Interviewer: The target is EKC/KEOPS complex subunit TPRKB-like, from Ditrysia.

Target sequence: MVSTTQPKYQIIELDPDTNTKLKLYLFKNVQNVEMIRDNIIHGVWKCTGIKPGLIIDPFQVAVAANKAVLDEKRDAMVTRSVYTEILYNLSATKNISQSLLKFGIHKDMHILFCFLVTEDQDTSSEIIPKIEGEMCSMKDLSKFTSFEETKHVYKLNHLKGNERLLDLIVSKMATKAFVTH

Starting minibinder: MTIEELKEWAKELAEKVSKLEDESEDARDLREDAEKMLDVEHIAVSPDDLEDMLNEIEERLKKLLQ

Predicted structure:
């Protein structure tokens, strides 16, 4: 019997002008967060670690990553690297500290890994095997989402349901430049 | 700056922020953020990003004290 195992990771094409793909991996019960942090902070690993609890759909990350890649090309980034810029762009505020603290991993046991893949470079094949945790299918992302905390972070607490929540989040991310704080 | 220097700076900021009596949402957020900066190991960003974060926390404190 040939098993047609679907990949657990997801690839999303970014704007054609970027020549970049977003590659996402979801892990639970990660045991080596300190080692992961050390490699990211020292630039050894070129990836972003995101709290999956605040992500309701991969499109959120695609929007943030697409802007980061475009702003890198235009020398218009707010933060020091394209990988940090993804965290900043996920936020609806222009407050760097708050953005990075809210969306970046702290002591989290569940991590959404984000890689930017070009024709010549995909480092995920070297990094992912070193993660000590359980790889989950990206189709299970919503099981990790805290819809109540996500609504709080995006100031959408007034919503009683989750209908159109993604559209509202993306709208807040997209209009961030017009926020005074 | 080194990580150790950033830890000392974060400690000084957290002490200053802990003295705030302001009960606004901005002050609560600042207290939370300053406290989280005490443990830089669980923030997966570069030392340069950590400097920017601490600078911004300092500016937020100055604004609340005006």
């Amino acid at each position: 019997m040939v098993s047609t195992t679907q990949p657990k990771y997801q690839i999303i094409e970014l704007d054609p002008d970027t020549n970049t793909k977003l590659k996402l991996y979801l892990f639970k019960n990660v045991q080596n967060v300190e080692m992961i942090r050390d490699n990211i902070i020292h630039g050894v690993w070129k990836c972003t670690g995101i709290k999956p609890g605040l992500i309701i759909d991969p499109f959120q990350v695609a929007v943030a990553a697409n802007k980061a890649v475009l702003d890198e090309k235009r020398d218009a980034m707010v933060t020091r690297s394209v990988y940090t810029e993804i965290l900043y762009n996920l936020s609806a505020t222009k407050n760097i500290s708050q953005s990075l603290l809210k969306f970046g991993i702290h002591k989290d046991m569940h991590i959404l890994f984000c890689f930017l893949v070009t024709e010549d470079q995909d480092t995920s094949s070297e990094i992912i095997p070193k993660i000590e945790g359980e790889m989950c299918s990206m189709k299970d992302l919503s099981k990790f989402t805290s819809f109540e905390e996500t609504k709080h972070v995006y100031k959408l607490n007034h919503l009683k349901g989750n209908e159109r929540l993604l559209d509202l989040i993306v709208s807040k991310m997209a209009t961030k430049a017009f926020v005074t704080h | 700056m080194t990580i150790e220097e950033l830890k000392e700076w974060a400690k000084e900021l957290a002490e200053k922020v802990s003295k705030l009596e302001d009960e606004s949402e901005d002050a609560r957020d600042l207290r939370e953020d300053a406290e989280k900066m005490l443990d830089v190991e669980h923030i997966a960003v570069s030392p340069d990003d950590l400097e920017d974060m601490l600078n911004e926390i300092e500016e937020r404190l100055k604004k609340l004290l005006q």

All structures here, and all verdicts on whether a mutation strengthens, weakens or preserves binding, are computed rather than measured.

What does Met53His do in the binder's third helix?

Designer: Predicted affinity decreases sharply. Met53 lies against the target's Ser97, Leu100 and Leu101, whereas the mutant cannot be placed reliably. A polar ring probably suits that leucine patch poorly. We keep methionine.

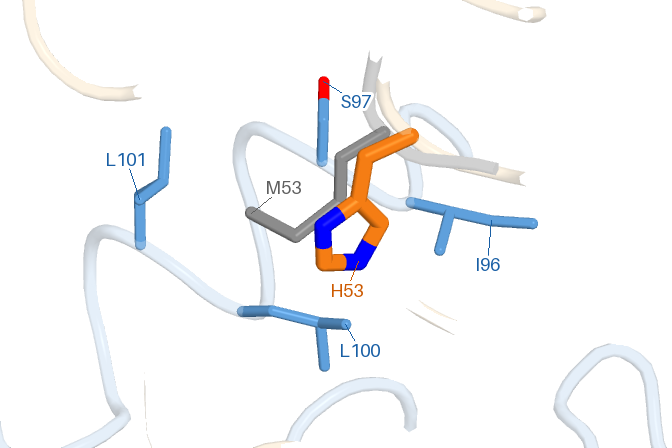
Met53His beside target Ile96, Ser97, Leu100 and Leu101, with the old side chain gray, the new one orange and target residues blue. Dashes in these pictures mark polar contacts in a single prediction; the description keeps to bonds found in a majority of the models.

Interviewer: And Arg60Asn, further along that helix?

Designer: The modelled interaction gets stronger, and this mutant becomes the baseline. Arg60 rests against target Asn95, which asparagine only grazes. The contacts don't explain the gain, though shedding a positive charge may suit a target surface rich in lysine and arginine.

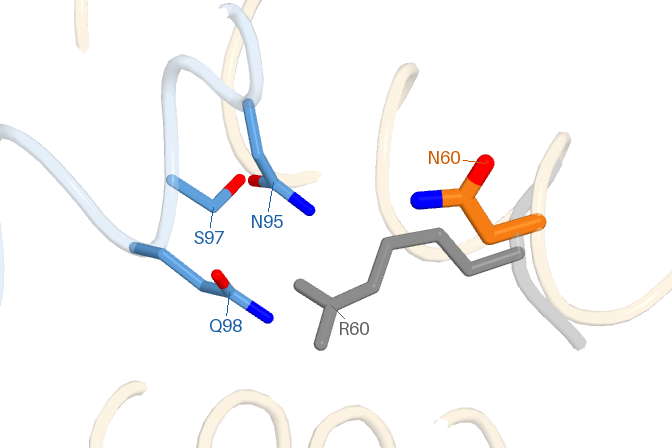
Arg60Asn with target Asn95, Ser97 and Gln98.

Interviewer: What about Asp48Glu, near the start of that helix?

Designer: Predicted affinity holds about level. The longer glutamate still touches target Arg80 but loses aspartate's salt bridge to it, suggesting that this bridge is dispensable. Asp48 stays.

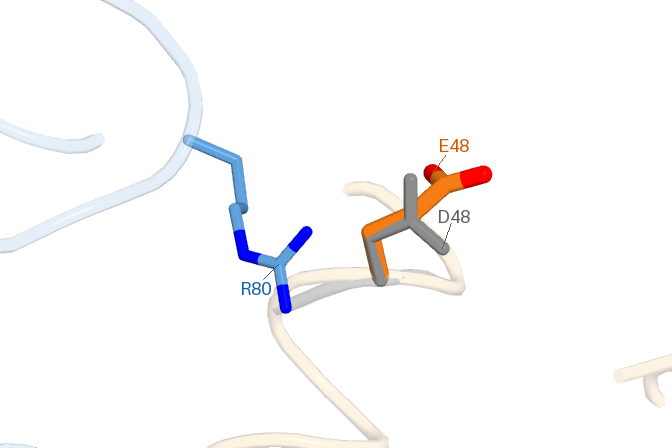
Asp48Glu with target Arg80.

Interviewer: How does Asp33Trp fare in the second helix?

Designer: It is expected to make little difference. Aspartate touches target Leu101; tryptophan also reaches Asn95 and hydrogen-bonds to Gln98. However, binder Asp39 loses a hydrogen bond to target His106, and binder Ile57 leaves target Ser97. Gains and losses may cancel, and the baseline stands.

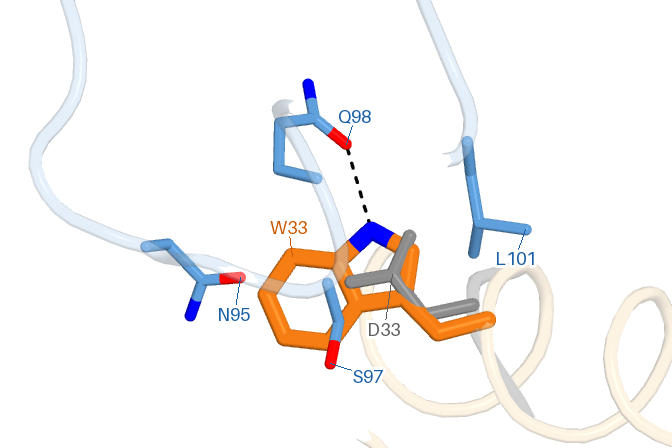
Asp33Trp with target Asn95, Ser97, Gln98 and Leu101.

Interviewer: Back in the third helix, what does Glu56Lys do?

Designer: That mutant is predicted to bind far worse and is dropped. Glu56 touches target Asn95 and Ile96, and hydrogen-bonds to the backbone of Ile96 and Ser97 and to the serine's side chain. Lysine gives no trustworthy arrangement, plausibly because its positive amine cannot accept hydrogen bonds as a carboxylate does.

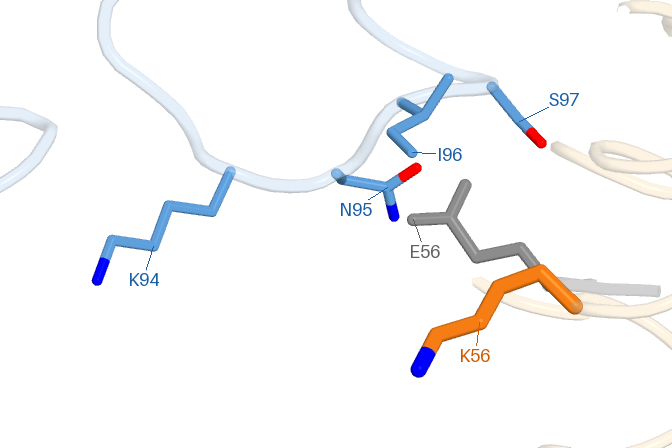
Glu56Lys with target Lys94, Asn95, Ile96 and Ser97.

Interviewer: And Asp49Tyr, in the same helix?

Designer: It is expected to hurt badly, so Asp49 remains. Aspartate sits against target Arg80 and Thr84, hydrogen-bonding to the former's backbone and to the latter. With tyrosine, the binder's placement becomes uncertain. The ring may simply be too large.

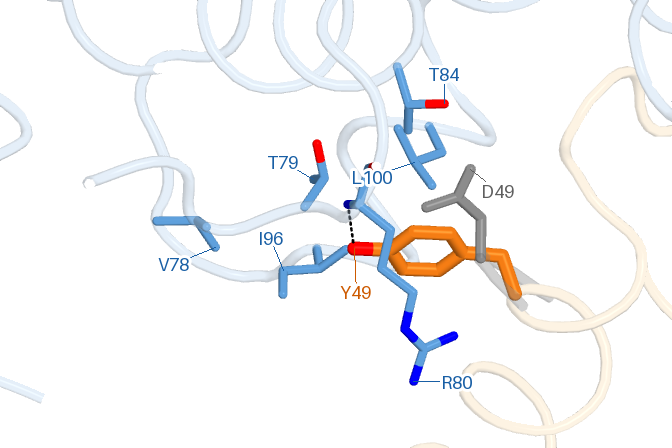
Asp49Tyr with target Val78, Thr79, Arg80, Thr84, Ile96 and Leu100.

Interviewer: What happens with Met53Phe?

Designer: The modelled interaction gets much weaker, with no dependable picture of the complex. Phenylalanine is hydrophobic, so polarity alone cannot account for both results here. The target's Leu100 and Leu101 seem to favor a flexible chain over a rigid ring. Met53 stays.

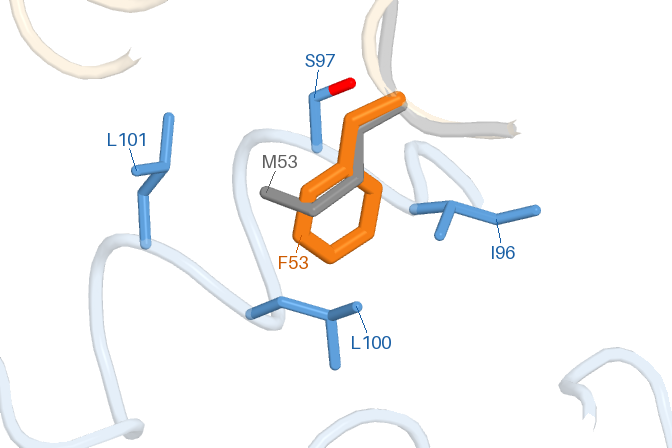
Met53Phe laid onto the earlier design's pose, with target Ile96, Ser97, Leu100 and Leu101.

Interviewer: What about Lys36Glu in the second helix?

Designer: Predicted binding is essentially unchanged, as both side chains lean on target Leu101. Binder Glu32 gains a salt bridge to target Lys102, while binder His42 loses touch with target Arg37. Charge at position 36 appears to matter little, and we keep lysine.

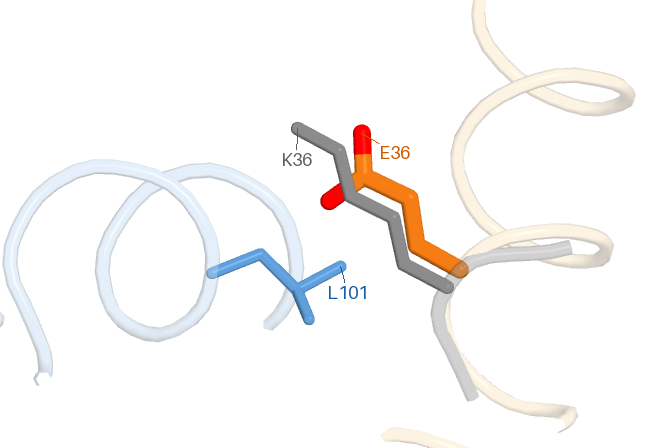
Lys36Glu with target Leu101.

Interviewer: And Ala44Tyr, in the loop between the second and third helices?

Designer: Predicted affinity increases, making this the baseline. Alanine touches target Arg37 and Ile105, and shares a backbone hydrogen bond with Ile105. Tyrosine gives up that bond but keeps both contacts, adds Ile40 and hydrogen-bonds to the backbone of target Val33. Filling this largely hydrophobic site apparently outweighs losses elsewhere: binder His42 and Pro47 leave target Arg37 and Ile41, and binder Asp48 loses its salt bridge to target Arg80.

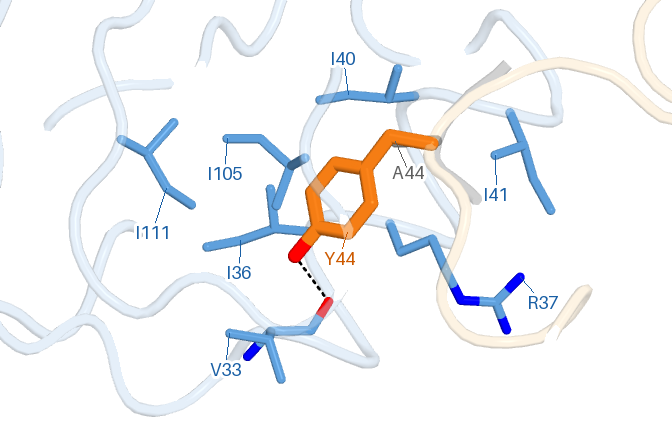
Ala44Tyr with target Val33, Ile36, Arg37, Ile40, Ile41, Ile105 and Ile111.

Interviewer: How do Tyr44Phe and Asp49Thr fare together?

Designer: The pair is predicted to bind better, and both enter the baseline. Phenylalanine trades the hydrogen bond for nonpolar contact with target Val33, retaining Arg37, Ile40 and Ile105. Threonine loses aspartate's hydrogen bonds and only brushes target Arg80 and Leu100, while binder Val45 now meets target Thr84. Neither mutation can be credited alone. Still, Asp49's bonds look expendable, which fits bulk being the trouble with tyrosine at 49.

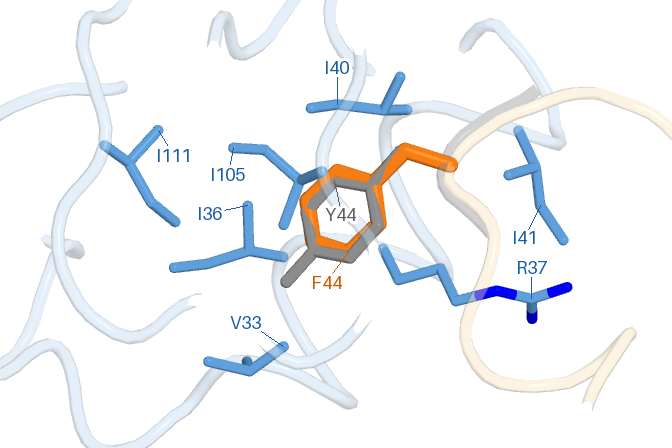
Tyr44Phe with target Val33, Ile36, Arg37, Ile40, Ile41, Ile105 and Ile111.

Interviewer: What does Glu56Asp do?

Designer: The modelled interaction gets weaker, so Glu56 stays. Aspartate keeps the hydrogen bonds to target Ser97 but loses Asn95 and Ile96. Binder Glu32 and Val45 also part from target Lys102 and Thr84. The charge is the same, so glutamate's extra reach probably matters.

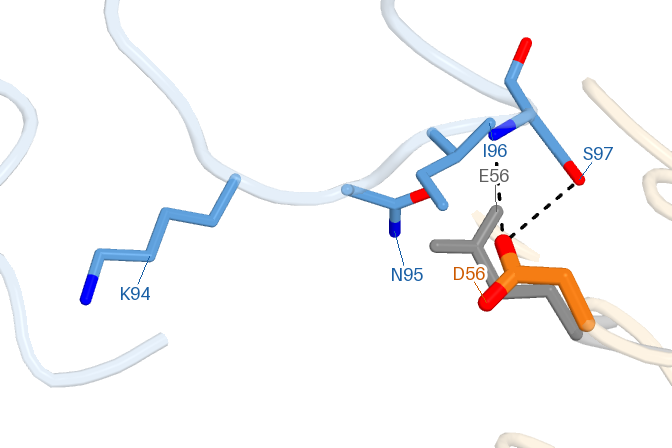
Glu56Asp with target Lys94, Asn95, Ile96 and Ser97.

Interviewer: And Lys36Ile?

Designer: It is expected neither to help nor to hurt, and is not kept. Isoleucine touches target Leu101 and His106, as lysine does in this baseline. Binder Phe44 gains a backbone hydrogen bond with target Ile105, while binder Asp39 loses close contact with target Lys107. Position 36 may need only some carbon against the leucine.

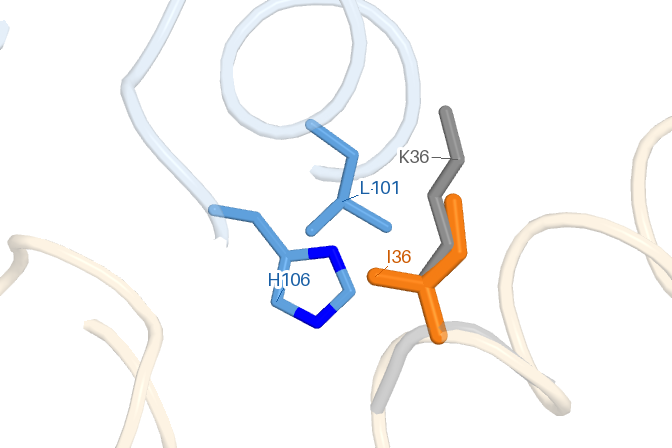
Lys36Ile with target Leu101 and His106.

Interviewer: What about Ile43Val in the loop?

Designer: Predicted affinity stays about the same. Both residues touch target Leu101 and hydrogen-bond through their backbone to target Arg37, so the extra carbon seems unimportant. The baseline keeps Ile43.

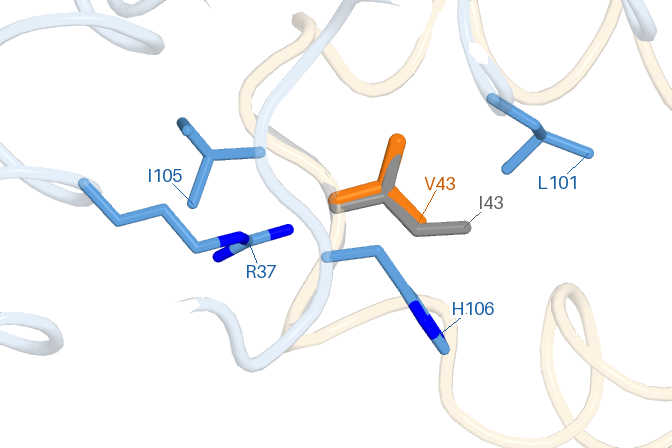
Ile43Val with target Arg37, Leu101, Ile105 and His106.

Interviewer: How does Asp52Trp do in the third helix?

Designer: Predicted affinity decreases, and we retain aspartate. Tryptophan spreads across target Val78, Thr79, Arg80 and Ile96, but sacrifices the salt bridge to Arg80. Binder Phe44 gains a backbone bond with target Ile105, while binder Val45 and Asp48 leave target Thr84 and Arg80. The wider contact apparently cannot repay those losses.

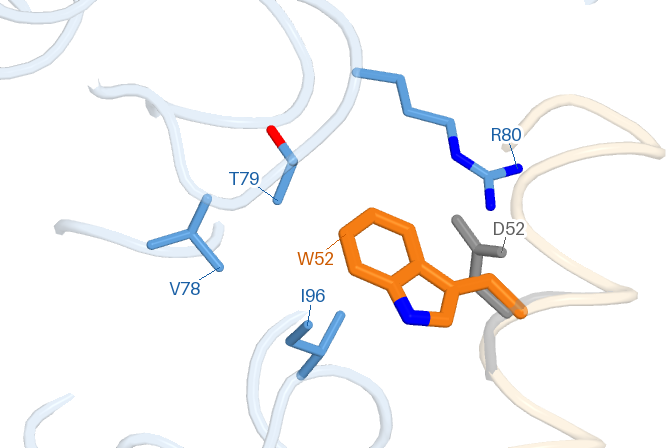
Asp52Trp with target Val78, Thr79, Arg80 and Ile96.

Interviewer: And Glu41Val with Val45Leu, both in the loop?

Designer: Together they are expected to hurt severely, and neither is kept. In the baseline, Glu41's backbone hydrogen-bonds to target Arg37 and Val45 touches target Thr84; the mutant has no reliable placement. Valine might distort the loop, or leucine might crowd the target, but their effects cannot be separated.

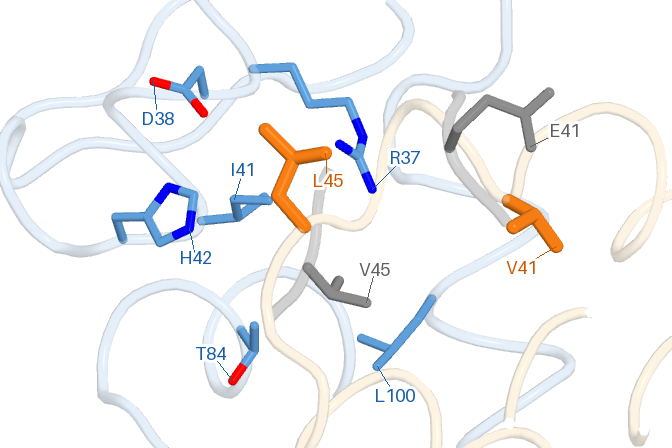
Glu41Val and Val45Leu laid onto the earlier design's pose, with target Arg37, Asp38, Ile41, His42, Thr84 and Leu100.

Interviewer: Which design is best overall?

Designer: The one carrying Arg60Asn, Ala44Phe and Asp49Thr. It is predicted to bind far better than the start, and its interface is modelled with confidence.

Final sequence: MTIEELKEWAKELAEKVSKLEDESEDARDLREDAEKMLDVEHIFVSPDTLEDMLNEIEENLKKLLQ

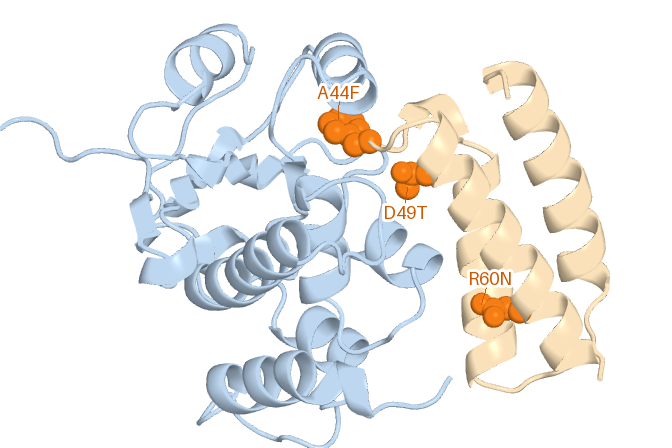
The final complex, with the target pale blue, the binder pale orange and side chains that differ from the start as orange spheres.

Interviewer: What does this target want from a binder?

Designer: The predictions favor an aromatic ring at binder position 44, against target Val33, Arg37, Ile40 and Ile105. They favor flexible methionine at 53 against target Leu100 and Leu101, glutamate at 56 reaching the backbone of target Ile96 and Ser97, and aspartate at 52 paired with target Arg80. On the binder, position 49 appears to suit a small side chain, and 60 prefers asparagine to arginine. Positions 33, 36, 43 and 48 tolerate the substitutions tried. The predictions argue against rings at 49, 52 and 53, a shorter or positive side chain at 56, and combining valine at 41 with leucine at 45.